# Side-chain replacements in an antibody Fv against a Gracilimonas response regulator

Target, a response regulator from Gracilimonas (possibly a single domain of it): MMSSKPVILYIDDEHINLFLFGRLMDKYFEVLTASSGPEGLRKLDEHPEIKVVITDLRMPKMDGLEFVEKAKSKFNDRPYLILSGFEKSDEVKEAIDEGLVQEYIQKPYSSEVVANRILESIPS

Starting Fv, numbered sequentially along each chain: VH: QVQLVQSGAEVKKPGASVKVSCKASGYTFTNYYITWVRQAPGQGLEWMGWINPQYGITNYAQRLQGRVTMTTDTSTSTAYMELRSLRSDDTAVYYCARQPLSSRAPPEEREVPWGQGTLVTVSS VL: DIQMTQSPSSLSASVGDRVTITCRASQSIDSYLNWYQQKPGKAPKLLISADNIRASGVPSRFSGSGSGTDFTLTISSLQPDDFATYYCQQRYSLQGTFGQGTKLEIK

All structures and binding outcomes here were computed, and none was measured in an assay.

## 1. Heavy-chain Q54F/light-chain Y32F

Following heavy-chain Q54F/light-chain Y32F, the binder was predicted to bind more strongly than the starting design. In CDR-H2, F54 lay against target P108 as the glutamine had, offering the proline ring a flat, nonpolar face. In CDR-L1, Y32 had hydrogen-bonded to the side chain and backbone of target D13, whereas F32 simply rested against D13 and E14. Heavy-chain S103 also lost a hydrogen bond to target E14.

Better nonpolar packing may have outweighed the lost bonds, though neither replacement could be credited alone. This variant became the best design so far.

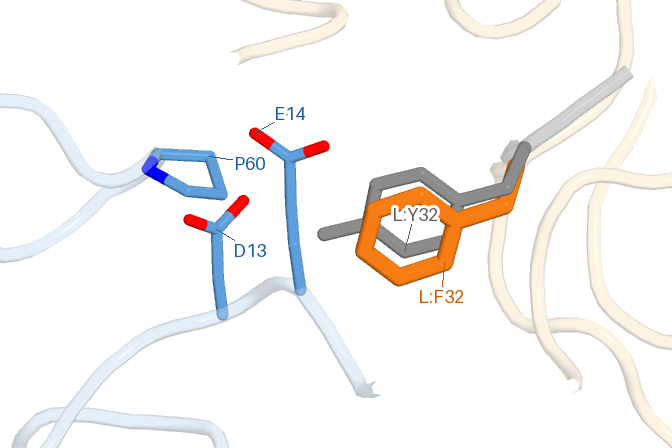
Light-chain Y32F near target D13, E14 and P60, with the old side chain in gray, the new one in orange and target residues in blue. These views use one predicted model apiece and draw its polar contacts as dashes; the text follows the consensus of the predictions, so the two can differ.

## 2. Heavy-chain S103R/light-chain F32Y

The predicted interaction with the heavy-chain S103R/light-chain F32Y variant was essentially unaffected, relative to the best design so far. R103 in CDR-H3 kept the backbone hydrogen bond to target E14, packed against that residue and formed a salt bridge with target D13. The restored Y32 hydrogen-bonded to D13 but gave up the phenylalanine's packing.

Arginine suits an acidic patch, but the cost of stripping water from polar groups may have offset the new bonds. Neither replacement was kept.

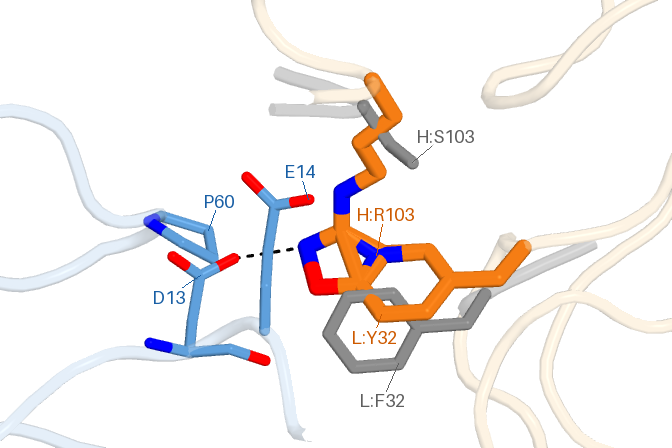
Heavy-chain S103R and light-chain F32Y with target D13, E14 and P60.

## 3. Heavy-chain E109R/light-chain S31D

Following heavy-chain E109R/light-chain S31D, the modelled complex showed improved binding. E109 in CDR-H3 had rested against target F86, and R109 instead hydrogen-bonded to the backbone of target G85. Arginine is a long hydrogen-bond donor, able to reach a backbone carbonyl that glutamate cannot satisfy.

Light-chain position 31 in CDR-L1 had no lasting target contact as serine or aspartate. The arginine was therefore the likelier contributor, although an indirect effect of D31 remained possible. Both were carried forward in the best design so far.

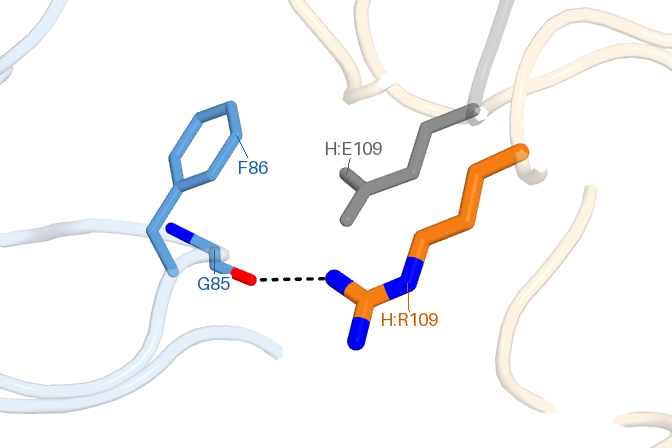
Heavy-chain E109R with target G85 and F86.

## 4. Heavy-chain N52S/light-chain L94N

With heavy-chain N52S/light-chain L94N, the binder was expected to bind more weakly. N52 in CDR-H2 had only grazed target L20, and the shorter serine made no consistent contact, although heavy-chain Y55 now packed against L20. L94 in CDR-L3 had covered target I16 and F19, while N94 retained just F19.

These helical target residues form a hydrophobic surface, which a polar amide probably covered less well than leucine. The variant was set aside.

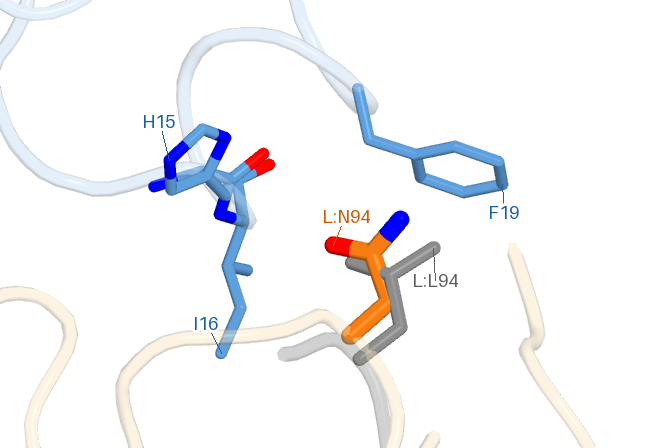
Light-chain L94N with target H15, I16 and F19.

## 5. Heavy-chain F54P/light-chain S93K

The computed interaction with the heavy-chain F54P/light-chain S93K variant suffered badly. F54 had been lying against target P108 and Y109, and proline held on to neither. In CDR-L3, S93 had brushed target I16, and K93 was similarly peripheral to H15 and I16. Heavy-chain N31 and N52 picked up packing on target P108 and L20, respectively, without rescuing the result.

Losing the aromatic ring seemed the likeliest cause, and proline may also have strained CDR-H2. Both replacements were dropped.

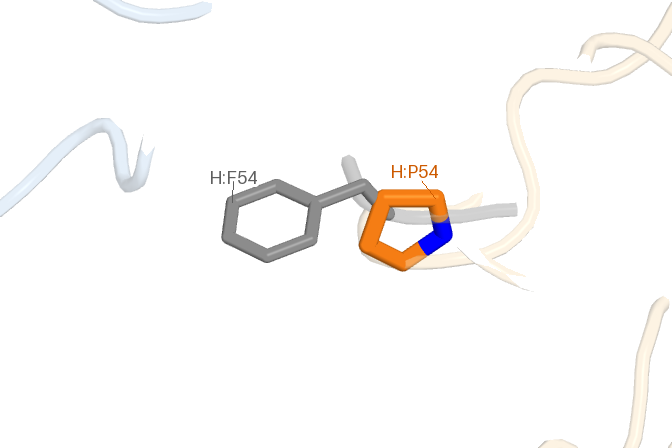
Heavy-chain F54P, with the old binder laid onto the new pose and no target residue close enough to be drawn.

## 6. Heavy-chain T30M/light-chain F32Y

Following heavy-chain T30M/light-chain F32Y, the complex showed impaired binding in the prediction. M30 in CDR-H1 only skimmed target P108, as threonine had. Y32 regained its hydrogen bonds to the side chain and backbone of target D13 and packed against it, but no longer against E14. Elsewhere, heavy-chain Y33 gained packing on target L20, and heavy-chain S102 lost a hydrogen bond to target E14.

The contacts did not clearly explain the decline, though the tyrosine's extra bonds again came with no net gain. The best design so far was unchanged.

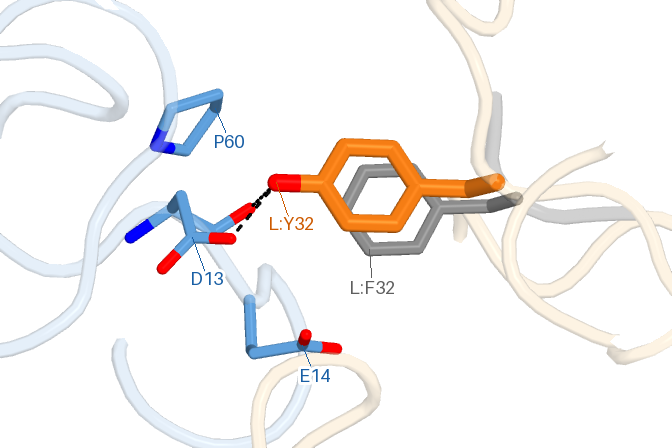
Light-chain F32Y with target D13, E14 and P60.

## 7. Heavy-chain F54Q/light-chain F32E

After heavy-chain F54Q/light-chain F32E, the binder was predicted to bind far more weakly. Q54 still met target P108 but lost the phenylalanine's contact with Y109. E32 replaced a ring lying against target D13 and E14 with a negative charge close to D13.

Repulsion between the carboxylates plausibly added to the cost of removing both aromatic side chains. The variant was discarded.

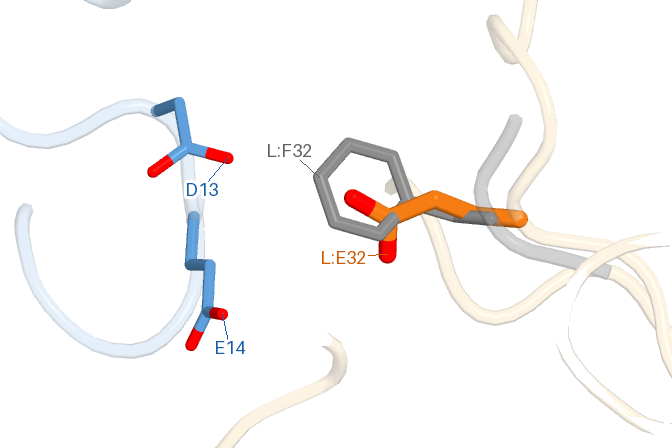
Light-chain F32E with target D13 and E14.

## 8. Heavy-chain N52S/light-chain L94D

The modelled interaction with the heavy-chain N52S/light-chain L94D variant suffered. S52 again lost the marginal contact with target L20. D94, like asparagine before it, kept target F19 but let go of I16, while heavy-chain N59 came to rest against F19.

A carboxylate is costly to bury against a hydrophobic helix face, which suggested that leucine suited this site better. Because both replacements at light-chain 94 came with N52S, their own cost remained uncertain. Neither change was retained.

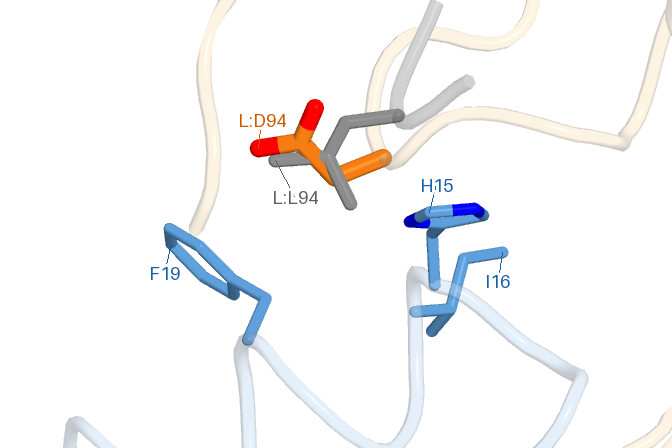
Light-chain L94D with target H15, I16 and F19.

## 9. Heavy-chain Y55K/P106A

Following heavy-chain Y55K/P106A, the complex showed severely impaired predicted binding. Y55 in CDR-H2 had packed against target L24 and hydrogen-bonded to the backbone of target Y109, and P106 in CDR-H3 had leaned on target F86.

The variant could not be placed reliably on the target, so its new contacts were unknown. Lysine lacks tyrosine's broad ring, and alanine lacks proline's rigidity, so either could have contributed. The pair was not kept.

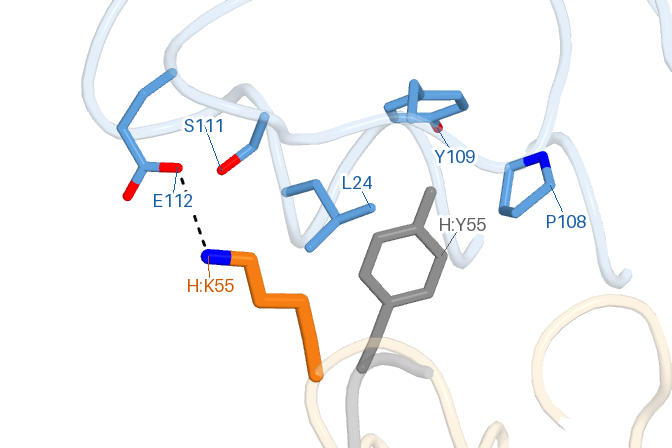
Heavy-chain Y55K with target L24, P108, Y109, S111 and E112.

## 10. Heavy-chain Y55L/light-chain S93W

With heavy-chain Y55L/light-chain S93W, the binder was expected to bind much more weakly. Its position on the target was again too uncertain to read contacts from. Leucine kept hydrophobic character at the site beside target L24, but had no hydroxyl for the backbone of target Y109.

Tryptophan added considerable bulk where S93 had just reached target I16, so crowding was another possible cause. The best design so far stood.

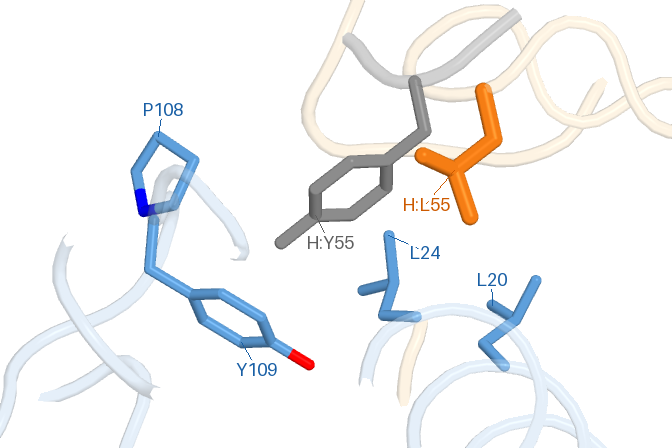
Heavy-chain Y55L with target L20, L24, P108 and Y109.

## 11. Heavy-chain F54L/S102I

The predicted interaction with the heavy-chain F54L/S102I variant weakened. L54 made only glancing contact with target P108 and Y109, where phenylalanine had packed. In CDR-H3, I102 traded the serine's hydrogen bond to target E14 for packing against target G85 and K107.

That packing apparently did not make up for the losses, and the looser fit of leucine suggested that hydrophobicity alone was insufficient at heavy-chain 54. The variant was set aside.

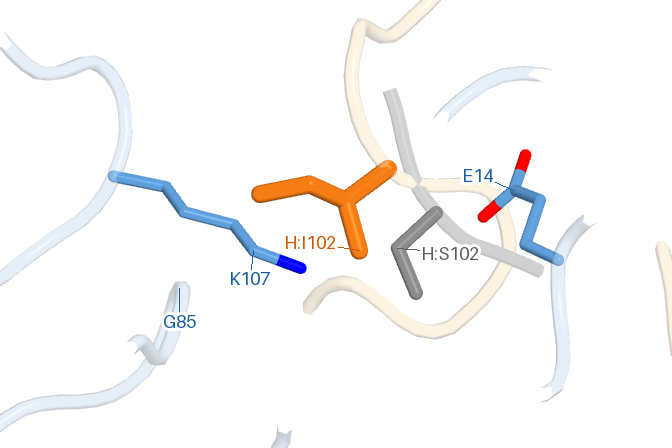
Heavy-chain S102I with target E14, G85 and K107.

## 12. Heavy-chain N52I/A105G

Following heavy-chain N52I/A105G, the complex showed improved computed binding. I52 packed against target L20, which asparagine had only grazed. In CDR-H3, A105 had lightly touched target F86, and G105 stayed marginal beside R58 and F86.

In CDR-H1, T30 gained packing on target P108, while N31 settled against target K107 and hydrogen-bonded to its backbone. Heavy-chain I57 lost target L20 and R23, and heavy-chain S102 lost its bond to target E14.

A branched hydrophobe against leucine was a plausible source of the gain, though glycine may have helped CDR-H3 adjust. This variant became the best design so far.

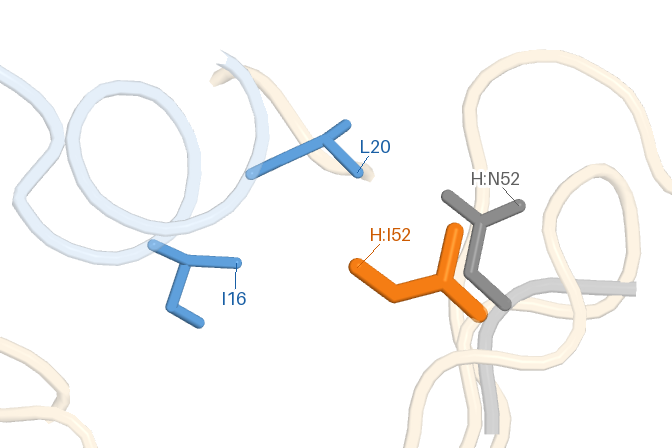
Heavy-chain N52I with target I16 and L20.

## 13. Heavy-chain F54L/Y55K

After heavy-chain F54L/Y55K, the binder was predicted to bind far more weakly. L54 lost target P108. Y55 had spanned target L20, L24 and Y109 and bonded to the Y109 backbone, whereas K55 reached only L24. Heavy-chain N31 lost its hold on target K107 and heavy-chain S102 came off target F86, although heavy-chain I57 regained target R23.

Removing the adjacent rings appeared to loosen the binder along the target's K107–Y109 loop. Neither replacement was carried forward.

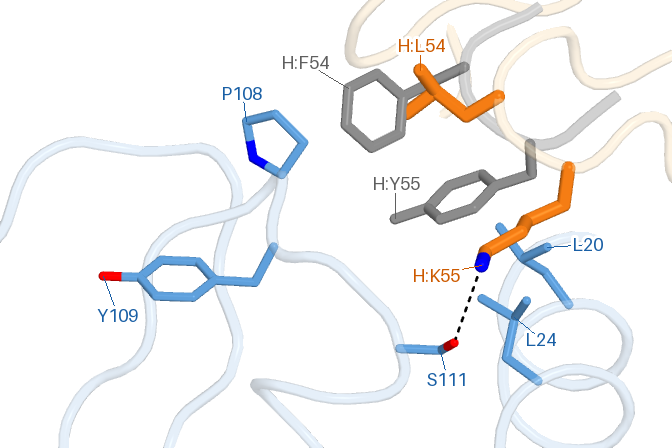
Heavy-chain F54L/Y55K with target L20, L24, P108, Y109 and S111.

## 14. Heavy-chain Y55L/L101V

The modelled interaction with the heavy-chain Y55L/L101V variant suffered greatly. L55 kept target L24 but lost L20, Y109 and the backbone hydrogen bond. In CDR-H3, L101 had bonded through its backbone to target N17, while V101 merely brushed I16, N17 and L20. Heavy-chain N31 and F54 lost target K107 and P108, respectively, though heavy-chain S102 recovered its bond to target E14.

Every variant lacking Y55 had fared far worse. Each carried a second replacement, but the pattern suggested that this tyrosine anchored the interface. The variant was discarded.

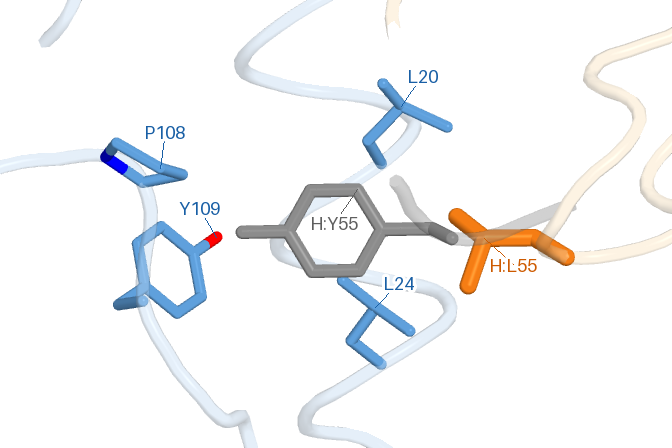
Heavy-chain Y55L with target L20, L24, P108 and Y109.

## Final design and what the target wants

Variant 12 was the best overall, with a confidently modelled interface and far better predicted binding than the start. It carried heavy-chain N52I/Q54F/A105G/E109R and light-chain S31D/Y32F.

Final sequence: VH: QVQLVQSGAEVKKPGASVKVSCKASGYTFTNYYITWVRQAPGQGLEWMGWIIPFYGITNYAQRLQGRVTMTTDTSTSTAYMELRSLRSDDTAVYYCARQPLSSRGPPERREVPWGQGTLVTVSS VL: DIQMTQSPSSLSASVGDRVTITCRASQSIDDFLNWYQQKPGKAPKLLISADNIRASGVPSRFSGSGSGTDFTLTISSLQPDDFATYYCQQRYSLQGTFGQGTKLEIK

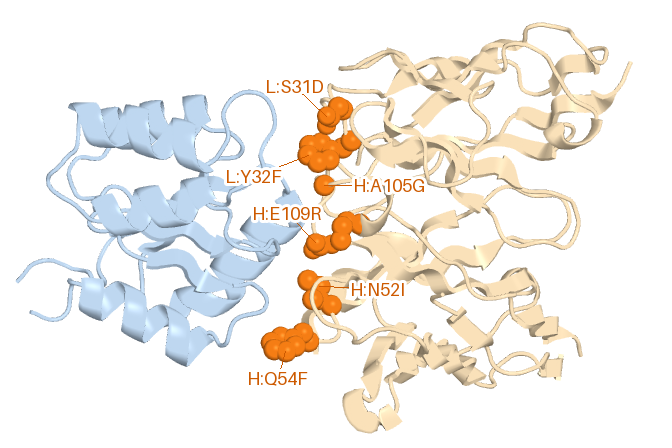
The whole final complex, with the target in pale blue, the binder in pale orange and side chains that differ from the start as orange spheres.

The predictions favored hydrophobic cover for the target's I16, F19, L20 and L24, supplied by heavy-chain Y33, W50, I52 and I57 and light-chain L94. At the target's P108–Y109 loop they favored aromatics: phenylalanine at heavy-chain 54 and especially tyrosine at 55, whose ring and hydroxyl linked helix and loop.

Around target D13 and E14, the favored design combined a neutral ring at light-chain 32 with salt bridges from heavy-chain R104 and light-chain R91, though neither arginine was varied. Heavy-chain R109 met target G85 and F86, and the backbone of heavy-chain L101 bonded to target N17.

Since replacements came in pairs, individual preferences remained inferences. The predictions argued against losing either ring at heavy-chain 54 and 55, placing small polar or charged residues at heavy-chain 52 and light-chain 94, and putting an acid beside target D13. Extra polar bonds to D13 brought no evident predicted benefit.